The target is a Planctomycetota protein annotated as a polyketide cyclase / dehydrase and lipid transport protein, possibly a single domain of it. Its site is formed mainly by helices, with neighbouring loops and part of a strand.

Target sequence: MPGPLQTYCLVRRQRLALPIGNVFSFFSDPHNLDLLTPPYMHFRIESQSPDHMAIGTRLLYTIRWRGLPMRWLTEIVEWEPGRRFVDQQIRGPYRRWHHTHTFEPDGDGTIMEDIVEYALPLGPIGRLAHALMVRRDVHQIFDYRAQRIAEWAGGAPLAN

Starting design, a 64-residue minibinder: MPGRDLYEEAVRLMLRLARKSPEAFAEGKFYFHQVYGEFKDPEERLRRLRRLLRKLRRELRRAR

A model of the two together, with the target as the first chain:
């Protein structure tokens, strides 16, 4: 019997000096994501179906992880306009990838939170790969994202 | 990656434009996306990056 799936969690919070409508609108358009993704990932959206964002919308994109091309199919599984959305992997490099985006008003600004819950394939080999490489890679992606968000909307990452 | 400095500048200008002019940002995204993903010729990519940067700088001046 396979053992329990080892999962990992990354949580990032950031205050943006923009109204929540502007922030949600920006993050709800997947074609804005390459602006927030490190260029070494070579992030590219190949298709979106249907053409609008809603529960069930699927996005097929490609990345390069350490030079290896990978395809990544995700689906929107929660969609609450102006407040939150959730995408998860249907097929791709992870065993599991579940990404919650939340947005809360904070005076004239917005507090944004990313919660990424993920798991790697290959059991003990995946655990070793996480300890040596993947954790750092995931954290670097979200560090880059936070830097670009600060350039767009101001604000610094918040302590957990 | 050839043109990395130009790419990073284009990203910064795109993000500033997103705050200032939704119409210009939307048009810029079309050209930005084309620069990033589809070129096999590095010199053509570099030419398009330079063209994009000139366009973004112009639009930012207009948006003040």
């Amino acid at each position: 019997m396979p053992g329990p799936l080892q999962t990992y969690c990354l949580v990032r919070r950031q205050r943006l000096a923009l109204p929540i409508g502007n922030v949600f609108s920006f993050f709800s358009d997947p074609h804005n994501l390459d602006l927030l993704t490190p260029p070494y990932m070579h992030f590219r959206i190949e298709s979106q179906s249907p053409d609008h964002m809603a529960i069930g919308t699927r996005l097929l994109y490609t990345i390069r992880w350490r030079g290896l091309p990978m395809r990544w199919l995700t689906e929107i599984v929660e969609w609450e306009p102006g407040r939150r959305f959730v995408d998860q992997q249907i097929r791709g490099p992870y065993r599991r990838w579940h990404h919650t985006h939340t947005f809360e008003p904070d005076g004239d600004g917005t507090i944004m939170e990313d919660i990424v819950e993920y798991a790697l394939p290959l059991g003990p080999i995946g655990r070793l790969a996480h300890a040596l490489m993947v954790r750092r890679d995931v954290h670097q992606i979200f560090d880059y994202r936070a830097q670009r968000i600060a350039e767009w909307a101001g604000g610094a990452p918040l302590a957990n | 990656m050839p043109g990395r400095d130009l790419y990073e500048e284009a990203v910064r200008l795109m993000l500033r434009l997103a705050r200032k002019s939704p119409e210009a940002f939307a048009e810029g995204k079309f050209y930005f996306h084309q620069v990033y993903g589809e070129f096999k010729d590095p010199e053509e990519r570099l030419r398009r990056l330079r063209r994009l940067l000139r366009k973004l700088r112009r639009e930012l001046r207009r948006a003040r």

Every structure here is computed, and every verdict on binding comes from prediction rather than measurement. Each variant changes the binder and is compared with the baseline, the best design so far.

Q: Arg19, in the binder's first helix, packs against target Trp152 and hydrogen-bonds to its backbone. Gly37, in the second, grazes target Arg44. What do Arg19Met and Gly37His do?

A: Predicted affinity rises, and this variant becomes the baseline. Met19 nestles against target Leu18, Asn22 and Trp152, His37 rests on target Arg44, and binder Leu15 gains a backbone hydrogen bond to Trp152. Flexible, nonpolar methionine probably suits this largely greasy patch, though either change could be responsible.

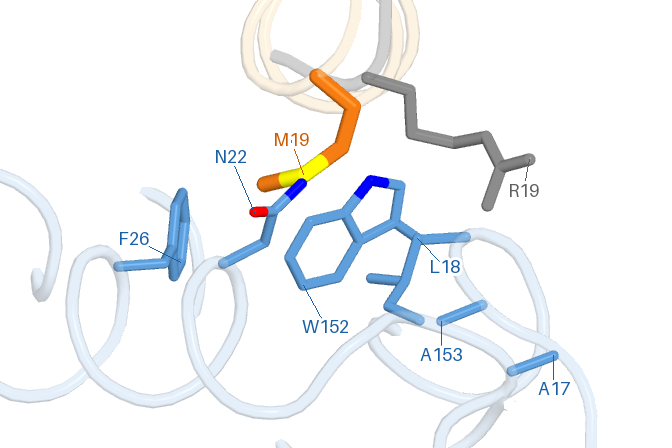
Arg19Met near target Leu18, Asn22 and Trp152, with the old side chain gray, the new one orange and target residues blue. In every panel, a dashed line is a polar contact in that particular model; the description keeps to bonds found in a majority of the models.

Q: Binder Phe25 lies against target Asn32 and Leu35, and His37 against target Arg44. How does Phe25Val with His37Asp fare?

A: It comes out far behind in the prediction, with no reliable binding pose. Valine is probably too short to replace the ring, and any attraction between aspartate and the target's arginine fails to compensate.

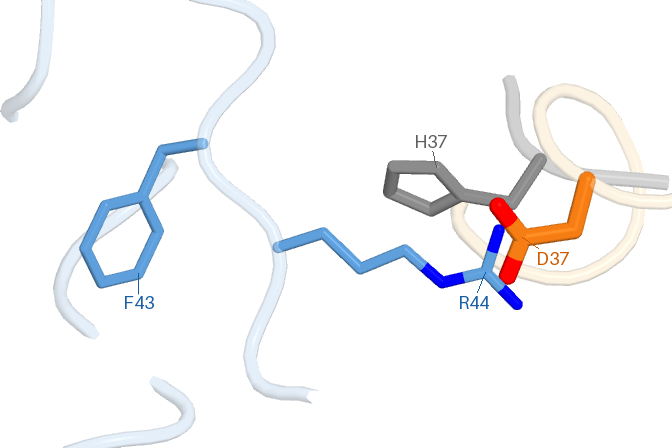
His37Asp near target Phe43 and Arg44, overlaid on the baseline pose.

Q: Binder Tyr7 rests on target Pro39, and Phe32 on target Leu35. What follows from Tyr7Glu and Phe32Ala?

A: Predicted affinity falls steeply, and the binder's placement becomes uncertain. Both aromatic rings covered nonpolar surface, which a charged glutamate and a tiny alanine are unlikely to do well.

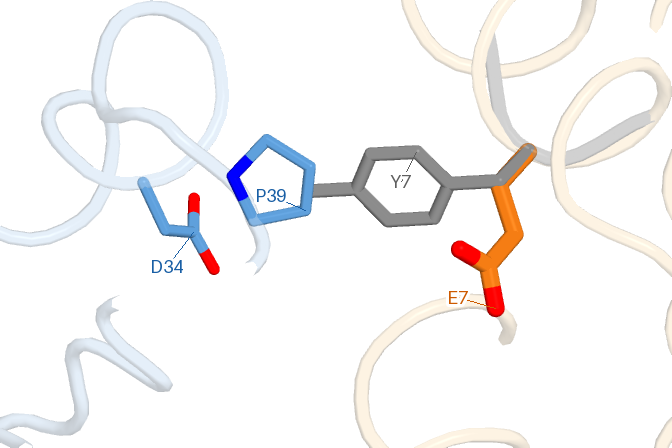
Tyr7Glu near target Asp34 and Pro39, overlaid on the baseline pose.

Q: Binder Leu15 sits among target Phe26, Leu35, Leu36 and Trp152, while Arg16 only brushes Trp152. What about Leu15Ala with Arg16Lys?

A: The prediction puts it far behind, without a trustworthy pose. Lysine keeps the charge at a marginal position, so the likelier cause is the gap alanine leaves in a hydrophobic cluster.

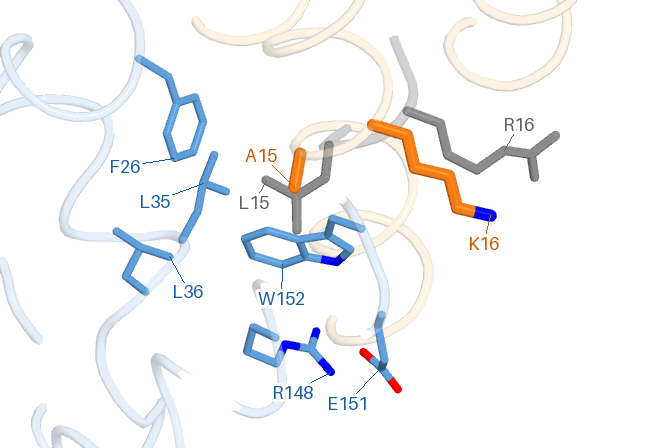
Leu15Ala and Arg16Lys near target Phe26, Leu35, Leu36 and Trp152.

Q: Binder Lys29 forms a salt bridge with target Asp29 and a hydrogen bond with target Asn32. What happens when Lys29Leu accompanies Arg16Trp, at the fringe of target Trp152?

A: There is a large fall in predicted affinity, and no dependable pose emerges. Leucine can make neither polar interaction, and the bulky tryptophan may add to the cost.

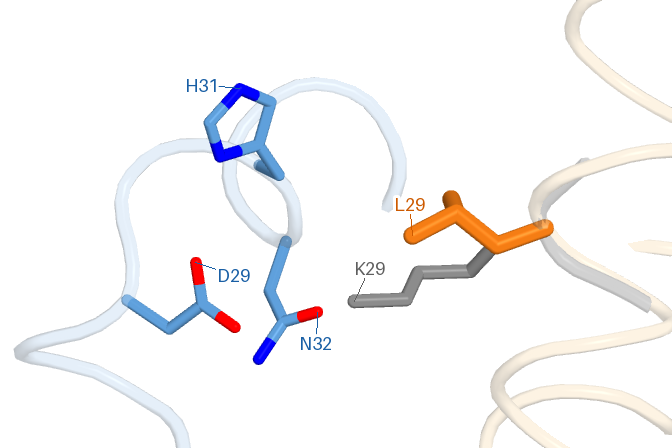
Lys29Leu near target Asp29, His31 and Asn32, overlaid on the baseline pose.

Q: Binder Glu8 pairs with target Arg148, as Lys29 does with target Asp29. How do Glu8Asp and Lys29Arg compare?

A: They come out ahead in the prediction and enter the baseline. Both salt bridges survive, and Asp8 also packs against Arg148. Arg29 keeps the hydrogen bond to target Asn32 and adds contact with target His31. The charges still match, and the new shapes apparently fit more snugly.

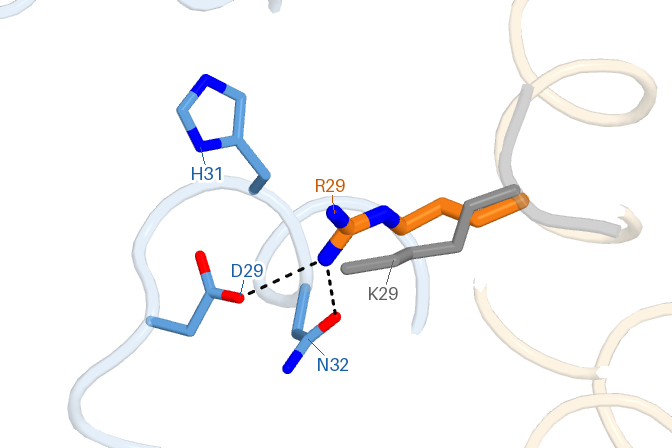
Lys29Arg near target Asp29, His31 and Asn32.

Q: Neither Ala26 nor Tyr36, in the binder's second helix, touches the target consistently. What do Ala26Lys and Tyr36Leu bring?

A: Predicted affinity falls sharply, leaving the pose unresolved. The contacts offer no explanation, though an effect on the binder's own structure is possible.

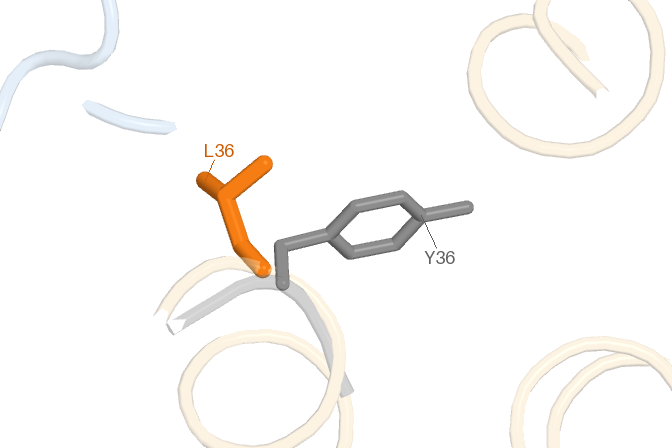
Tyr36Leu, with no target residue close enough to draw.

Q: Binder His33 hydrogen-bonds to target Asp34, while Tyr36 has no steady partner. Where does His33Gln with Tyr36Leu land?

A: Behind the baseline in the prediction. Gln33 bonds to target Asp34 and the backbone of His31, and Leu36 meets target Asp34 and Pro39. However, binder Leu15 loses target Leu35 and Leu36, so gains at the edge may come at the centre's expense.

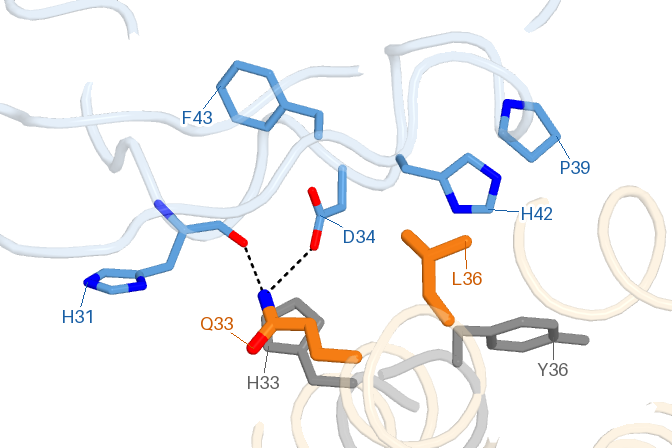
Tyr36Leu and His33Gln near target His31, Asp34 and Pro39.

Q: Binder Met19 touches target Leu18, Asn22 and Trp152, and His33 bonds to target Asp34. What results from Met19Arg with His33Gln?

A: Predicted affinity falls. Arg19 holds only Trp152, and Gln33 trades Asp34 for the backbone of target His31. Binder Leu15 loses target Leu36 and its hydrogen bond to Trp152. Poorer packing around Trp152 is a plausible cause, although glutamine may contribute.

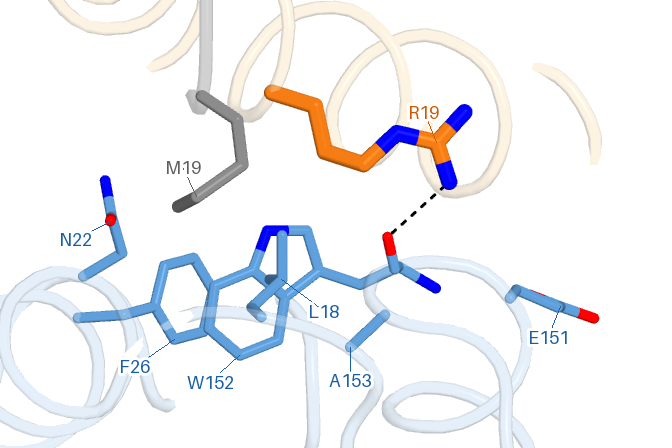
Met19Arg near target Leu18, Asn22 and Trp152.

Q: Binder Arg29 engages target Asp29, His31 and Asn32, and Arg16 skims target Trp152. How does Arg16Trp with Arg29Glu perform?

A: The variant ends up far behind in the prediction, with no credible pose. Glutamate would face the like charge of target Asp29. Both variants that remove this positive charge also carry Trp16, so the causes cannot be separated.

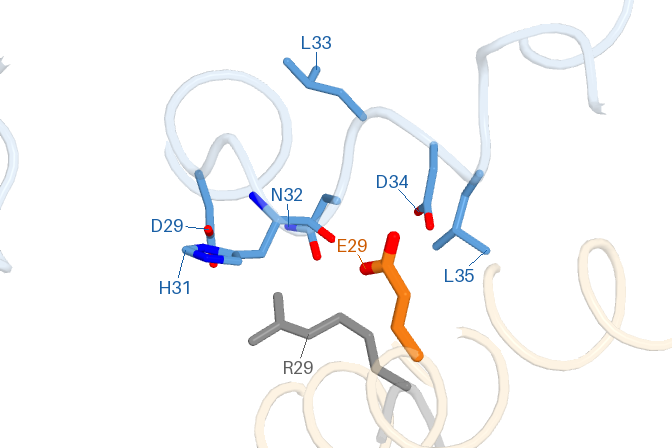
Arg29Glu near target Asp29, His31 and Asn32, overlaid on the baseline pose.

Q: Binder Tyr7 covers target Pro39, and Asp8 pairs with target Arg148. What is the effect of Tyr7Phe and Asp8Asn?

A: Predicted affinity falls a long way, and the binder adopts a different pose. Phe7 now meets target Leu18, Asn22 and Trp152, while Asn8 bonds to target Ser25 and lies against Phe26. Losing the salt bridge may remove an anchor for the first helix.

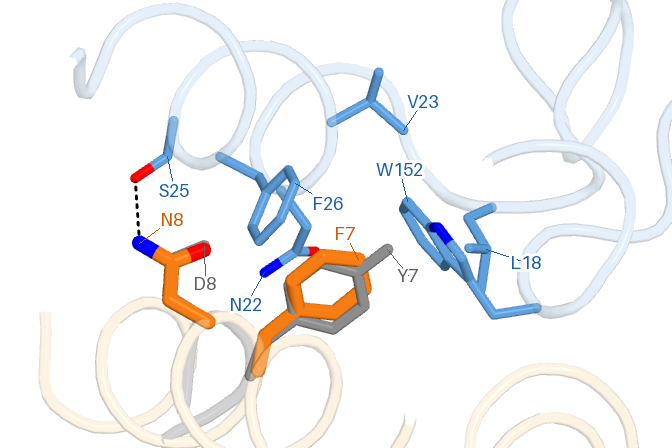
Tyr7Phe and Asp8Asn near target Asn22, Ser25, Phe26 and Trp152, with the baseline binder overlaid on the variant's pose.

Q: Binder Val11 fits against target Leu35 and Arg148, beside the salt bridge from Asp8. What about Asp8Asn with Val11Ile?

A: This pair comes out far behind in the prediction and yields no convincing pose. Asparagine lacks the charge that complements Arg148, and the larger isoleucine may fit poorly.

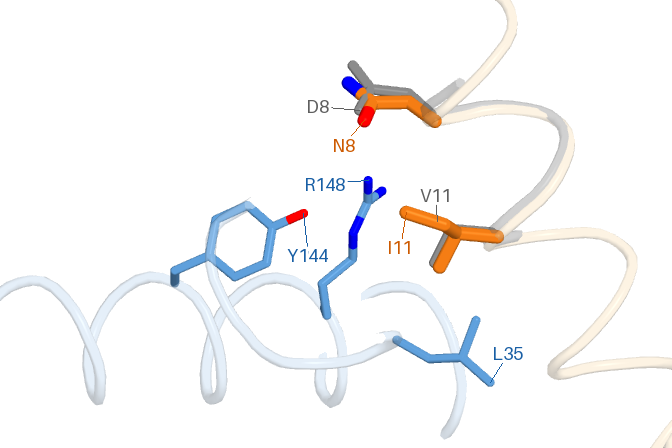
Val11Ile and Asp8Asn near target Leu35, Tyr144 and Arg148, overlaid on the baseline pose.

Q: Binder Asp8 holds target Arg148, and Phe25 lies on target Asn32 and Leu35. What do Asp8Glu and Phe25Met produce?

A: A large fall in predicted affinity. Both new side chains make only glancing contact with those partners. Glutamate formed the salt bridge in earlier baselines, so losing the broad phenylalanine ring is the likelier problem.

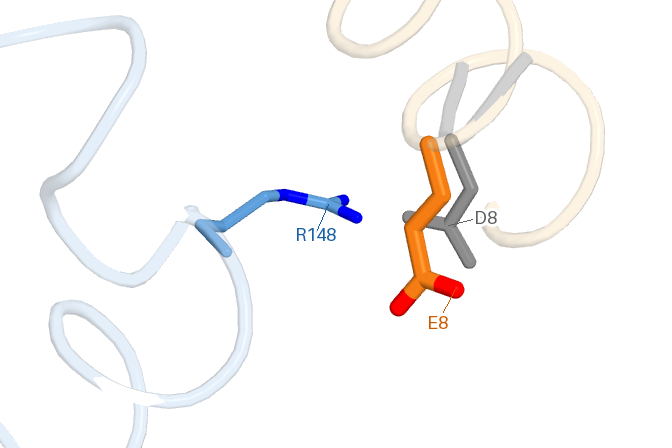
Asp8Glu beside target Arg148.

Q: Binder Asp8 and Val11 both touch target Arg148, and Val11 also meets target Leu35. How does Asp8Trp with Val11Lys turn out?

A: Far behind in the prediction, with no settled pose. Tryptophan cannot form the salt bridge, and lysine would put a positive charge between a leucine and an arginine, probably a poor setting for it.

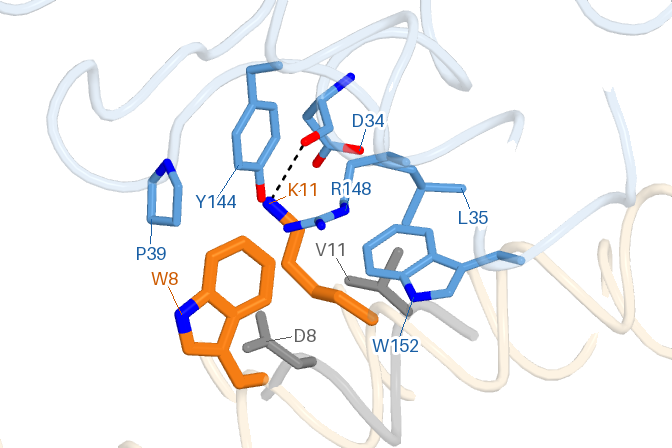
Val11Lys and Asp8Trp near target Leu35, Tyr144 and Arg148.

Q: Binder Arg4 lightly touches target Pro39 and Tyr144, while Ala26 has no steady contact. What comes of Arg4Ile and Ala26Lys?

A: Predicted affinity rises, making this the new baseline. Ile4 only grazes Pro39 and Lys26 finds no regular partner, though binder Phe25 now reaches target Phe26. These contacts explain little. Since Lys26 is tolerated here, its earlier setback probably involves Tyr36Leu.

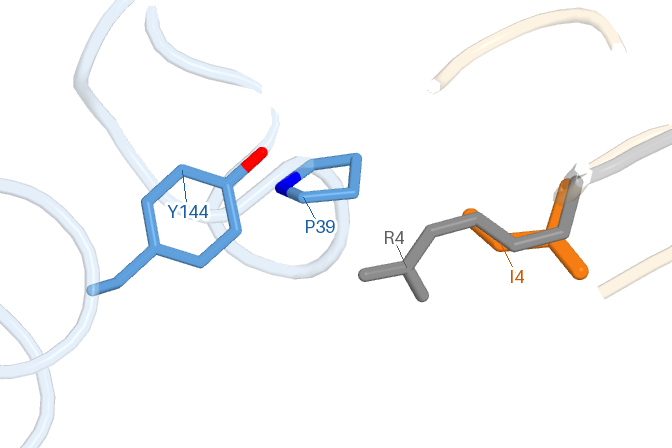
Arg4Ile near target Pro39 and Tyr144.

Q: Binder Val11 contacts target Leu35 and Arg148, and Tyr36 has no lasting partner. What do Val11Ile and Tyr36Leu do together?

A: Predicted affinity falls heavily. Ile11 additionally reaches target Pro39, and binder Leu36 packs on target His42 with a backbone hydrogen bond. Yet binder Leu15 loses target Leu36, suggesting that the new contacts accompany a less favorable seating.

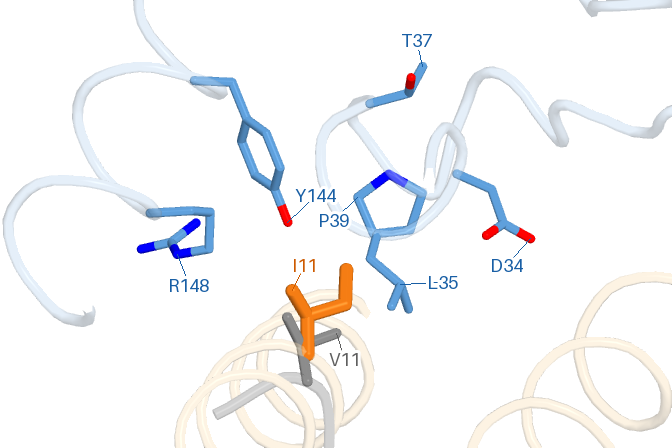
Val11Ile near target Leu35, Pro39 and Arg148.

Q: Binder Met19 lies against target Leu18, Asn22 and Trp152, whereas Tyr36 makes no consistent contact. How does Met19Arg with Tyr36Leu compare?

A: It comes out well behind in the prediction. Arg19 retains only Trp152, while binder Leu36 reaches target Pro39 and His42. Binder Leu15 loses target Leu36 and its bond to Trp152, and binder Ala18 leaves target Phe26. The hydrophobic centre appears to loosen.

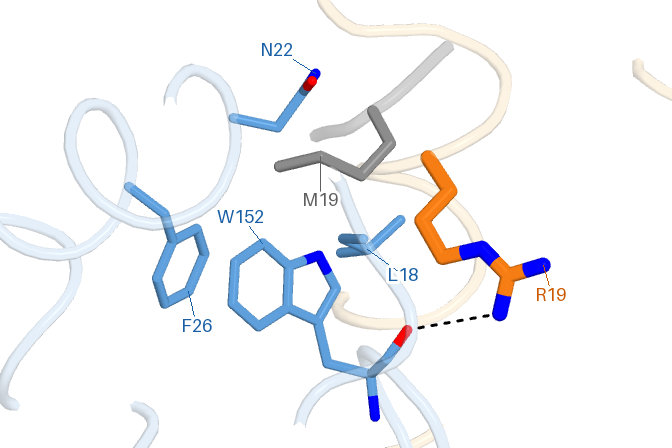
Met19Arg near target Leu18, Asn22, Phe26 and Trp152.

Q: Binder Met14 packs against target Leu35, and Glu27 has no steady target contact. What follows from Met14Ala and Glu27Arg?

A: Predicted affinity falls greatly, and the binder cannot be placed reliably. Alanine probably leaves Leu35 partly uncovered, although the charge reversal could also disturb the binder itself.

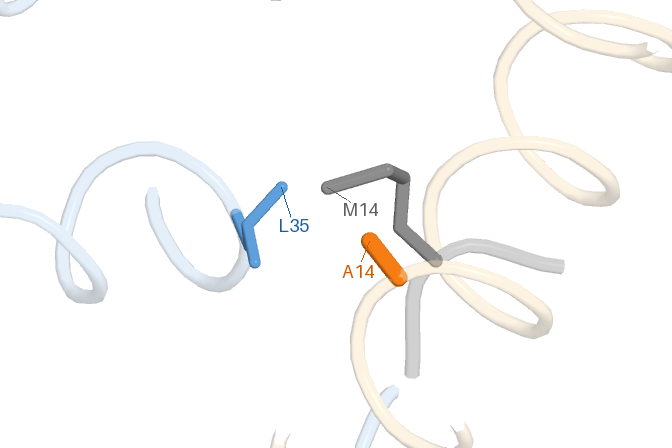
Met14Ala beside target Leu35.

The best design carries Arg4Ile, Glu8Asp, Arg19Met, Ala26Lys, Lys29Arg and Gly37His. It comes out far ahead of the start in the prediction, with a confidently modelled interface.

Final sequence: MPGIDLYDEAVRLMLRLAMKSPEAFKEGRFYFHQVYHEFKDPEERLRRLRRLLRKLRRELRRAR

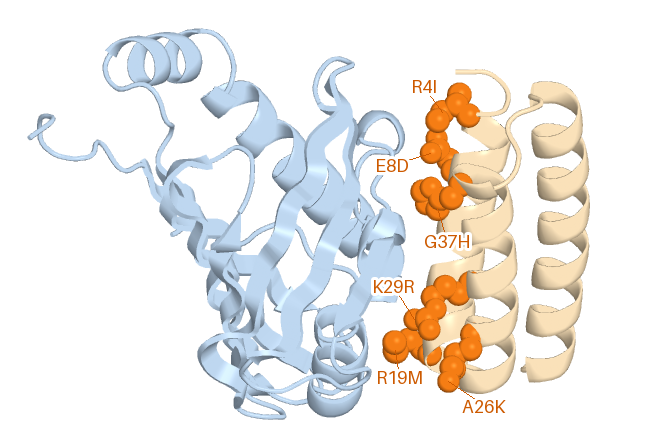
The final complex, with the target pale blue, the binder pale orange and side chains that differ from the start as orange spheres.

Because the changes come in pairs, the lessons for individual positions are inferences. The predictions favor close nonpolar packing on target Phe26, Leu35, Leu36 and Trp152. The binder supplies it through leucine at 15, compact valine at 11, methionine at 14 and 19, and phenylalanine at 25 and 32, with Tyr7 covering target Pro39.

Around that centre, they favor an acidic residue at binder position 8 facing target Arg148, and a basic one at 29 facing target Asp29, with aspartate and arginine the best pair tried. Histidines at 33 and 37 serve the edge near target Asp34 and Arg44.

The predictions argue against shrinking the central hydrophobic residues, placing charges among them or removing either salt bridge. They also favor keeping binder Tyr36, despite its lack of steady contact, since every variant with leucine there falls behind. Extra contacts at the rim appear to be a poor trade when binder Leu15 loses its packing.